User: How does this minibinder sit on its target, an IS1595 family transposase from the Terrabacteria group?

Starting design: MTLYQRANRAFNEIMIELGEAVRELFSGKLRGNRRRRREFRRRLRRVRRRVRRDVDRRAARLMEPEIEELERRLRRQ

Target: MLKPALSSQVRFEVDETYIGGVRHGKRGRGAEGKVAVVGVVQRRGKVMATAVSNVKRSTLVPFITKNVASDAVLYTDEFPSYDHITRFGYRHKRIQHSAKVYVSGQVHVNNIENFWSLVKRGISGVYHAVSPKYLQSYLNEYAFRYNHRNDETPMFELFLNRIQVS

Model: It lies across the target's helices, mainly using its own first and third helices. Binder Phe11, Met15 and Leu62 supply hydrophobic packing, while Asp56 and Arg58 form salt bridges with target Arg145 and Glu141, respectively. All structures and binding effects here are computed predictions rather than laboratory measurements.

User: What does tyrosine in place of Asn12 do?

Model: Asn12, in the binder's first helix, only grazes target Tyr142. Predicted affinity is higher with tyrosine, and this candidate becomes the working design. The ring lies against target Leu118, Tyr142 and Arg145, probably filling space that asparagine leaves empty, although binder Arg57 loses contact with target Arg162.

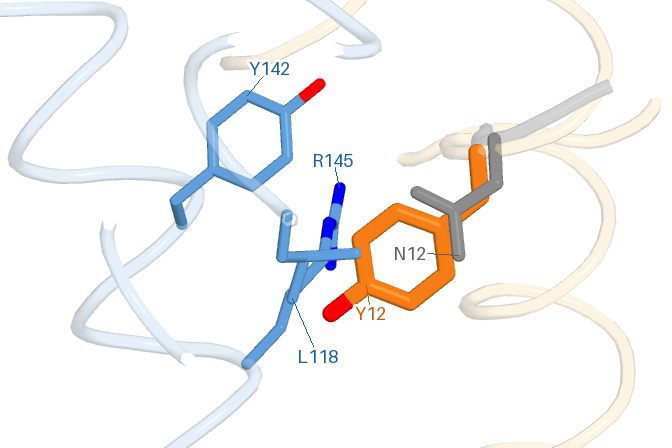
Tyrosine (orange) in place of Asn12 (gray), with target Leu118, Tyr142 and Arg145 (blue). Dashes in these pictures mark polar contacts in a single prediction; the description keeps to bonds found in a majority of the models.

User: How about aspartate in place of Leu3, glutamate in place of Asp54 and tyrosine in place of Ala59?

Model: First-helix Leu3 brushes target Met155, second-helix Asp54 has no steady partner, and third-helix Ala59 lightly touches target Glu141 and Arg145. This candidate comes out far behind in the prediction, with no reliable placement. Crowding at position 59 is plausible, but no single mutation can be blamed.

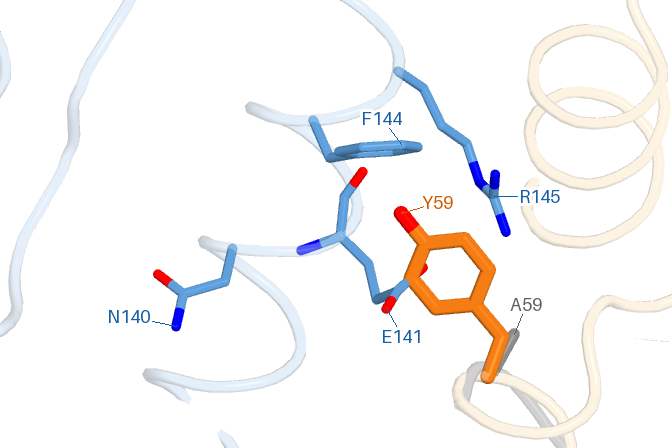
Tyrosine in place of Ala59, overlaid on the earlier pose near target Glu141 and Arg145.

User: And glutamate in place of Ala59, alone?

Model: The alanine sits at the edge of target Glu141 and Arg145. Predicted affinity is much lower, and the binding geometry is uncertain. The spot may be too tight for a larger side chain, and Glu141 could repel another acid.

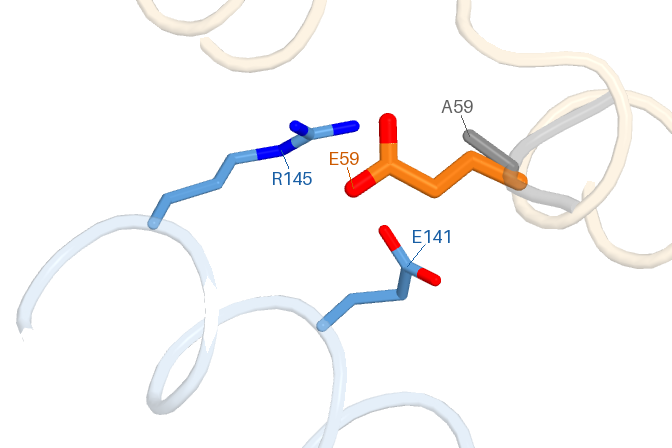
Glutamate in place of Ala59, overlaid on the earlier pose beside target Glu141 and Arg145.

User: What about lysine in place of both Tyr12 and Arg58?

Model: Tyr12 contacts target Leu118, Tyr142 and Arg145, while third-helix Arg58 pairs with target Glu141. The candidate is a far poorer predicted binder and cannot be placed confidently. Lost ring packing, altered salt-bridge geometry or both could be responsible.

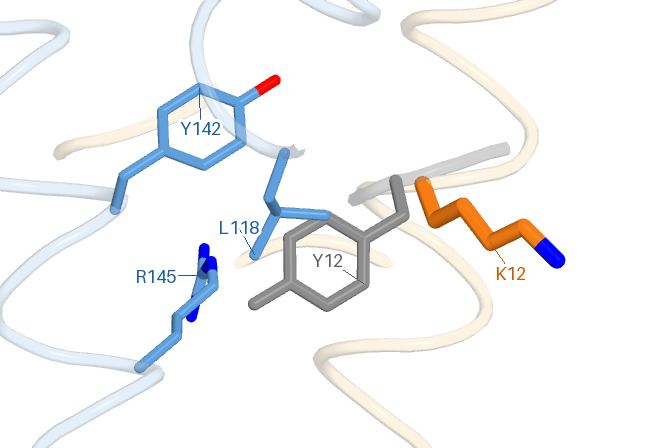
Lysine in place of Tyr12, overlaid on the earlier pose with target Leu118, Tyr142 and Arg145.

User: What happens with leucine in place of Asp56?

Model: This binder loop residue bridges to target Arg145, though it also lies near the target's like-charged Glu141. Leucine comes out far behind in the prediction, without a dependable pose. The salt bridge probably outweighs any repulsion.

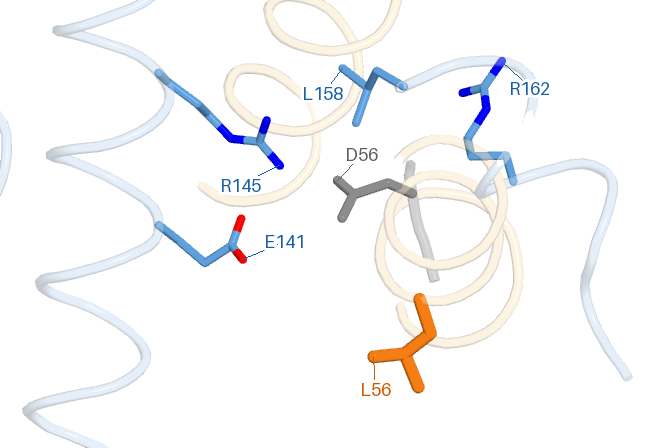
Leucine in place of Asp56, overlaid on the earlier pose near target Glu141, Arg145 and Arg162.

User: And proline in place of Gly19, with tryptophan in place of Val22?

Model: Both are in the first helix, where Gly19 skims target Gly125 and Val126, and Val22 rests on target Gly125 and Ala129. Predicted affinity is far lower, and no clear binding mode emerges. Proline may disrupt the helix or tryptophan may be too bulky.

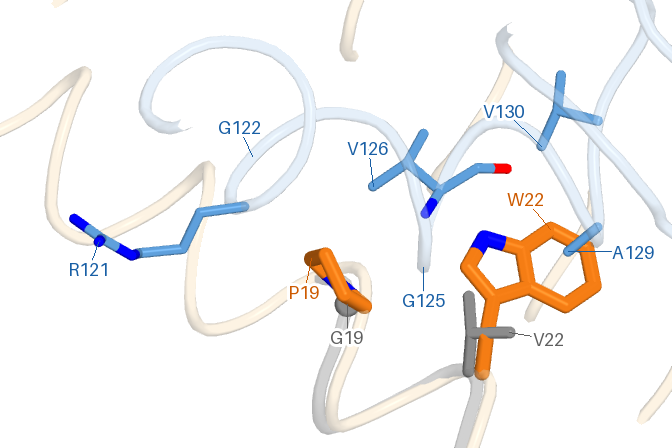
Proline in place of Gly19 and tryptophan in place of Val22, overlaid on the earlier pose near target Gly125, Val126 and Ala129.

User: What about threonine in place of Val22?

Model: The valine leans on target Gly125 and Ala129. Threonine makes a better predicted binder and joins the working design. The binder shifts, leaving Thr22 against Gly125. Threonine resembles valine in shape but carries a hydroxyl; the contacts don't explain the gain.

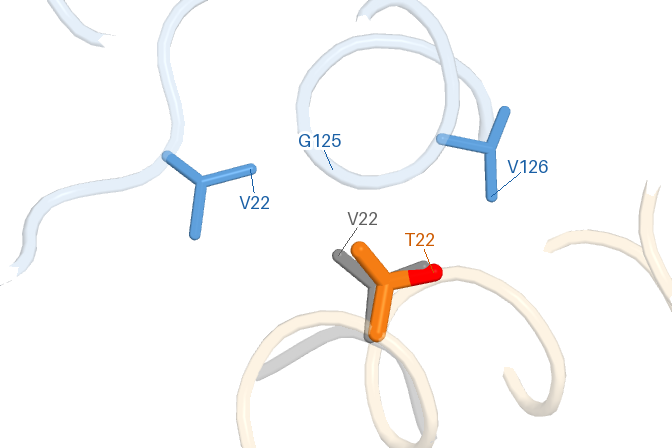
Threonine in place of Val22 near target Gly125 and Val126, with the old binder overlaid on the new pose.

User: How does phenylalanine in place of Tyr12 fare?

Model: Tyr12 still meets target Leu118, Tyr142 and Arg145. Predicted affinity is lower, so tyrosine stays. Phenylalanine keeps the Tyr142 and Arg145 contacts but misses Leu118, suggesting that the hydroxyl's extra reach matters.

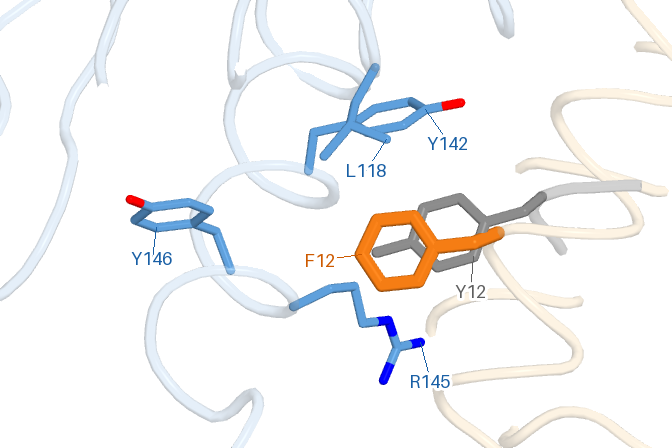
Phenylalanine in place of Tyr12, with target Leu118, Tyr142 and Arg145.

User: And proline in place of Leu18, with glutamine in place of Phe26?

Model: In the first helix, Leu18 just reaches target Val126, while Phe26 has packing and a backbone hydrogen bond with target His24. The pair comes out far behind in the prediction, its placement unresolved. Proline may distort the helix, though losing the ring could also count.

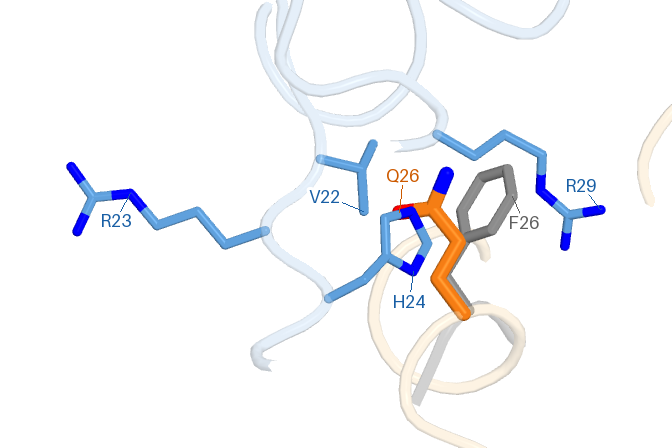
Glutamine in place of Phe26, overlaid on the earlier pose near target His24 and Arg29.

User: What does isoleucine in place of Phe26 do?

Model: It removes the ring lying against target His24. The candidate is a poorer predicted binder and is set aside. The pose shifts and Ile26 meets target His128 instead. Packing gained at binder Leu3, Tyr4 and Thr22 apparently doesn't compensate for the lost aromatic surface.

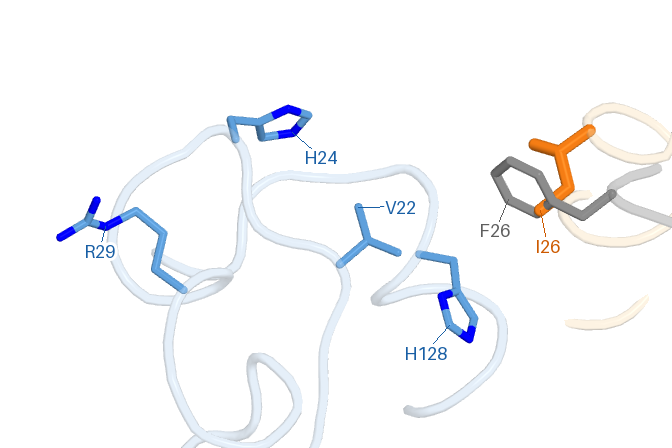
Isoleucine in place of Phe26, with target His24 and His128.

User: How about phenylalanine in place of Tyr4, serine in place of Ala7 and threonine in place of Asn8?

Model: Early in the first helix, Tyr4 grazes target Arg145 and His148, Ala7 makes no lasting contact, and Asn8 hydrogen-bonds to Arg145. Predicted affinity is much lower, with no trustworthy pose. Serine and threonine might weaken the helix, but the effects can't be separated.

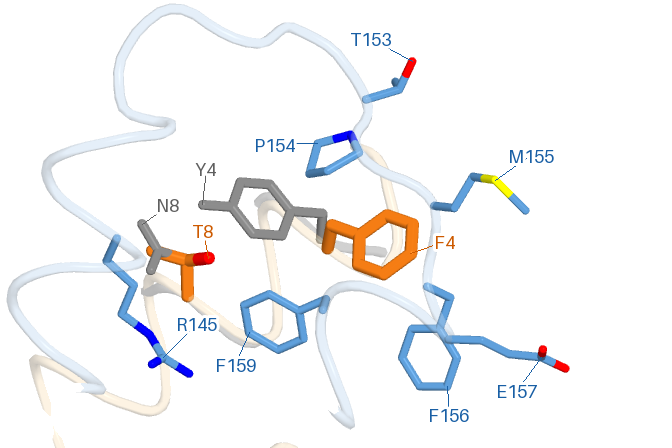
Phenylalanine in place of Tyr4 and threonine in place of Asn8, overlaid on the earlier pose near target Arg145 and Met155.

User: And alanine in place of Arg58?

Model: Arg58 bridges to target Glu141 and touches target Ile163. Alanine gives a far poorer predicted binder whose position is uncertain. It lacks both charge and reach, which suggests the arginine serves as an anchor.

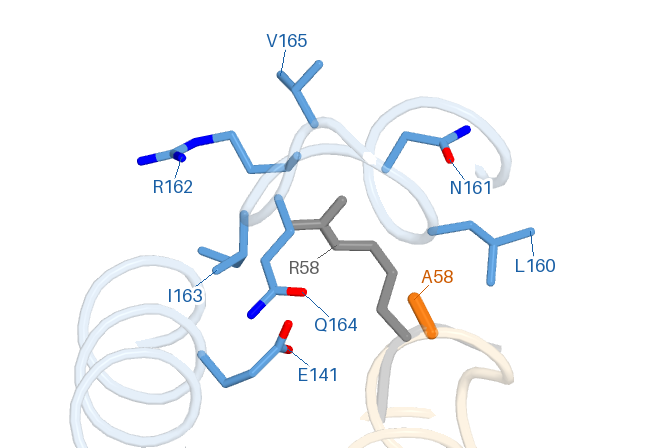
Alanine in place of Arg58, overlaid on the earlier pose near target Glu141 and Ile163.

User: What about threonine in place of Asn8, valine in place of Ala21 and leucine in place of Glu66?

Model: Asn8 hydrogen-bonds to target Arg145, and first-helix Ala21 has no steady contact. Third-helix Glu66 touches target Val126 and hydrogen-bonds to target Tyr138. The candidate comes out ahead in the prediction, and all three mutations carry forward.

In a shifted pose, Thr8 keeps the Arg145 bond, Val21 stays off the interface, and Leu66 covers target Val126, Ala129 and Val130. Binder Thr22, Arg58 and Leu70 also gain packing. Leucine plausibly suits that nonpolar patch, though its contribution isn't isolated.

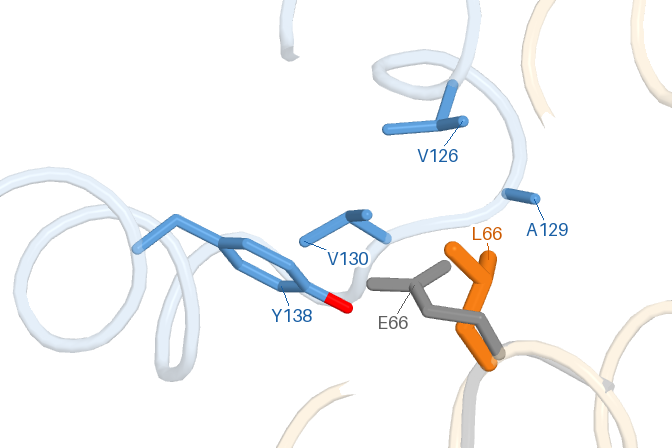
Leucine in place of Glu66 near target Val126, Ala129 and Val130, with the old binder overlaid on the new pose.

User: How does asparagine in place of Leu62 fare?

Model: This third-helix leucine nestles against target Ser137, Tyr138 and Glu141. Predicted affinity is far lower, so leucine remains. Asparagine retains a backbone hydrogen bond with Tyr138 and adds a hydrogen bond to Glu141, but loses the packing, which seems to matter more.

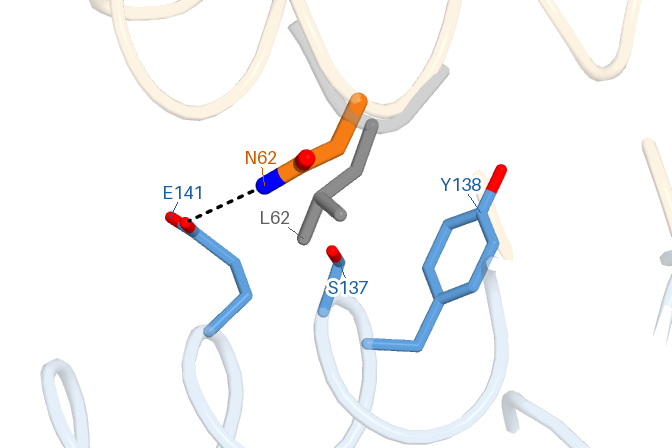
Asparagine in place of Leu62 near target Ser137, Tyr138 and Glu141, with the old binder overlaid on the new pose.

User: And phenylalanine in place of Tyr4, with alanine in place of Arg57?

Model: Tyr4 now rests on target His148, while third-helix Arg57 has no stable partner. This is a better predicted binder and becomes the working design. Phe4 contacts target Phe144, Arg145 and His148, Ala57 stays clear, and binder Arg58 nears the like-charged Arg145. Broader ring packing may help, but either mutation could contribute.

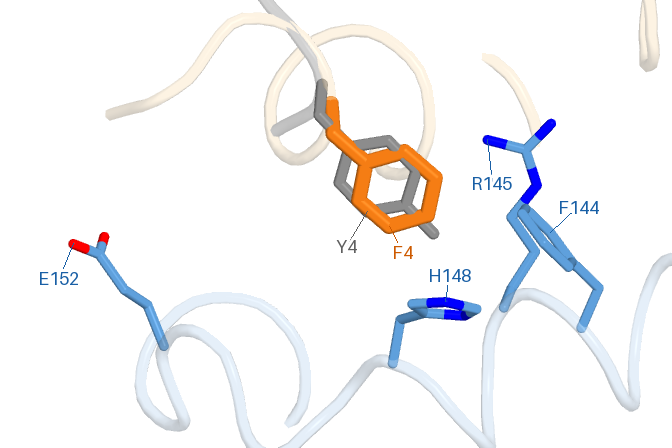
Phenylalanine in place of Tyr4, with target Phe144, Arg145 and His148.

User: What does glutamate in place of Ile16 do?

Model: First-helix Ile16 lies against target Arg121. Predicted affinity is essentially unchanged, so isoleucine stays. Glutamate keeps the contact and adds a salt bridge to Arg121, perhaps offset by the cost of stripping water from the charges.

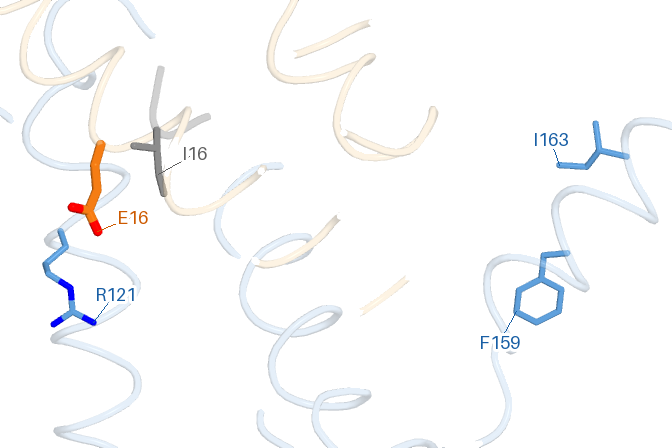
Glutamate in place of Ile16, with target Arg121, Phe159 and Ile163.

User: Which design is best overall?

Model: The one carrying Phe4, Thr8, Tyr12, Val21, Thr22, Ala57 and Leu66. Its predicted affinity is far higher than the starting design's, and its interface is confidently modelled.

Final design: MTLFQRATRAFYEIMIELGEVTRELFSGKLRGNRRRRREFRRRLRRVRRRVRRDVDARAARLMEPLIEELERRLRRQ

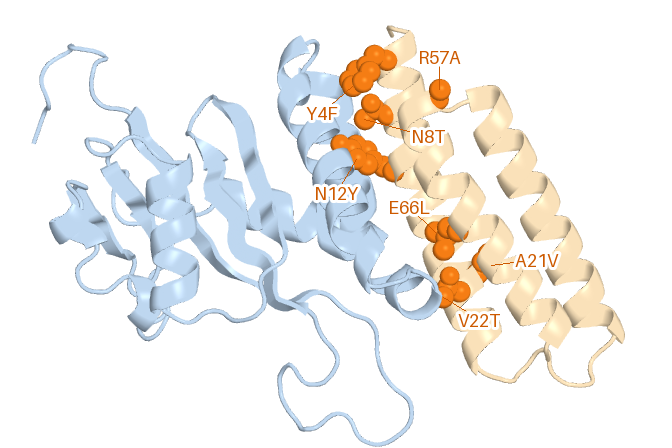
The final complex, with the target pale blue, the binder pale orange and side chains that differ from the start as orange spheres.

User: What does this target want from a binder?

Model: The predictions favor aromatic rings at binder positions 4, 11 and 12 around target Tyr142, Arg145 and His148, with the clearest evidence for tyrosine at 12. They favor Asp56 and Arg58 opposite target Arg145 and Glu141, and leucine at 62 against target Tyr138. Threonine is preferred to valine at 22, and phenylalanine to isoleucine at 26. Phe4 and Leu66 look suitable, though they appear only alongside other mutations.

The predictions argue against removing either charged anchor, trading Leu62's packing for a hydrogen bond, or putting glutamate at 59. Less certainly, they disfavor proline within the first helix and bulky rings at 22 or 59.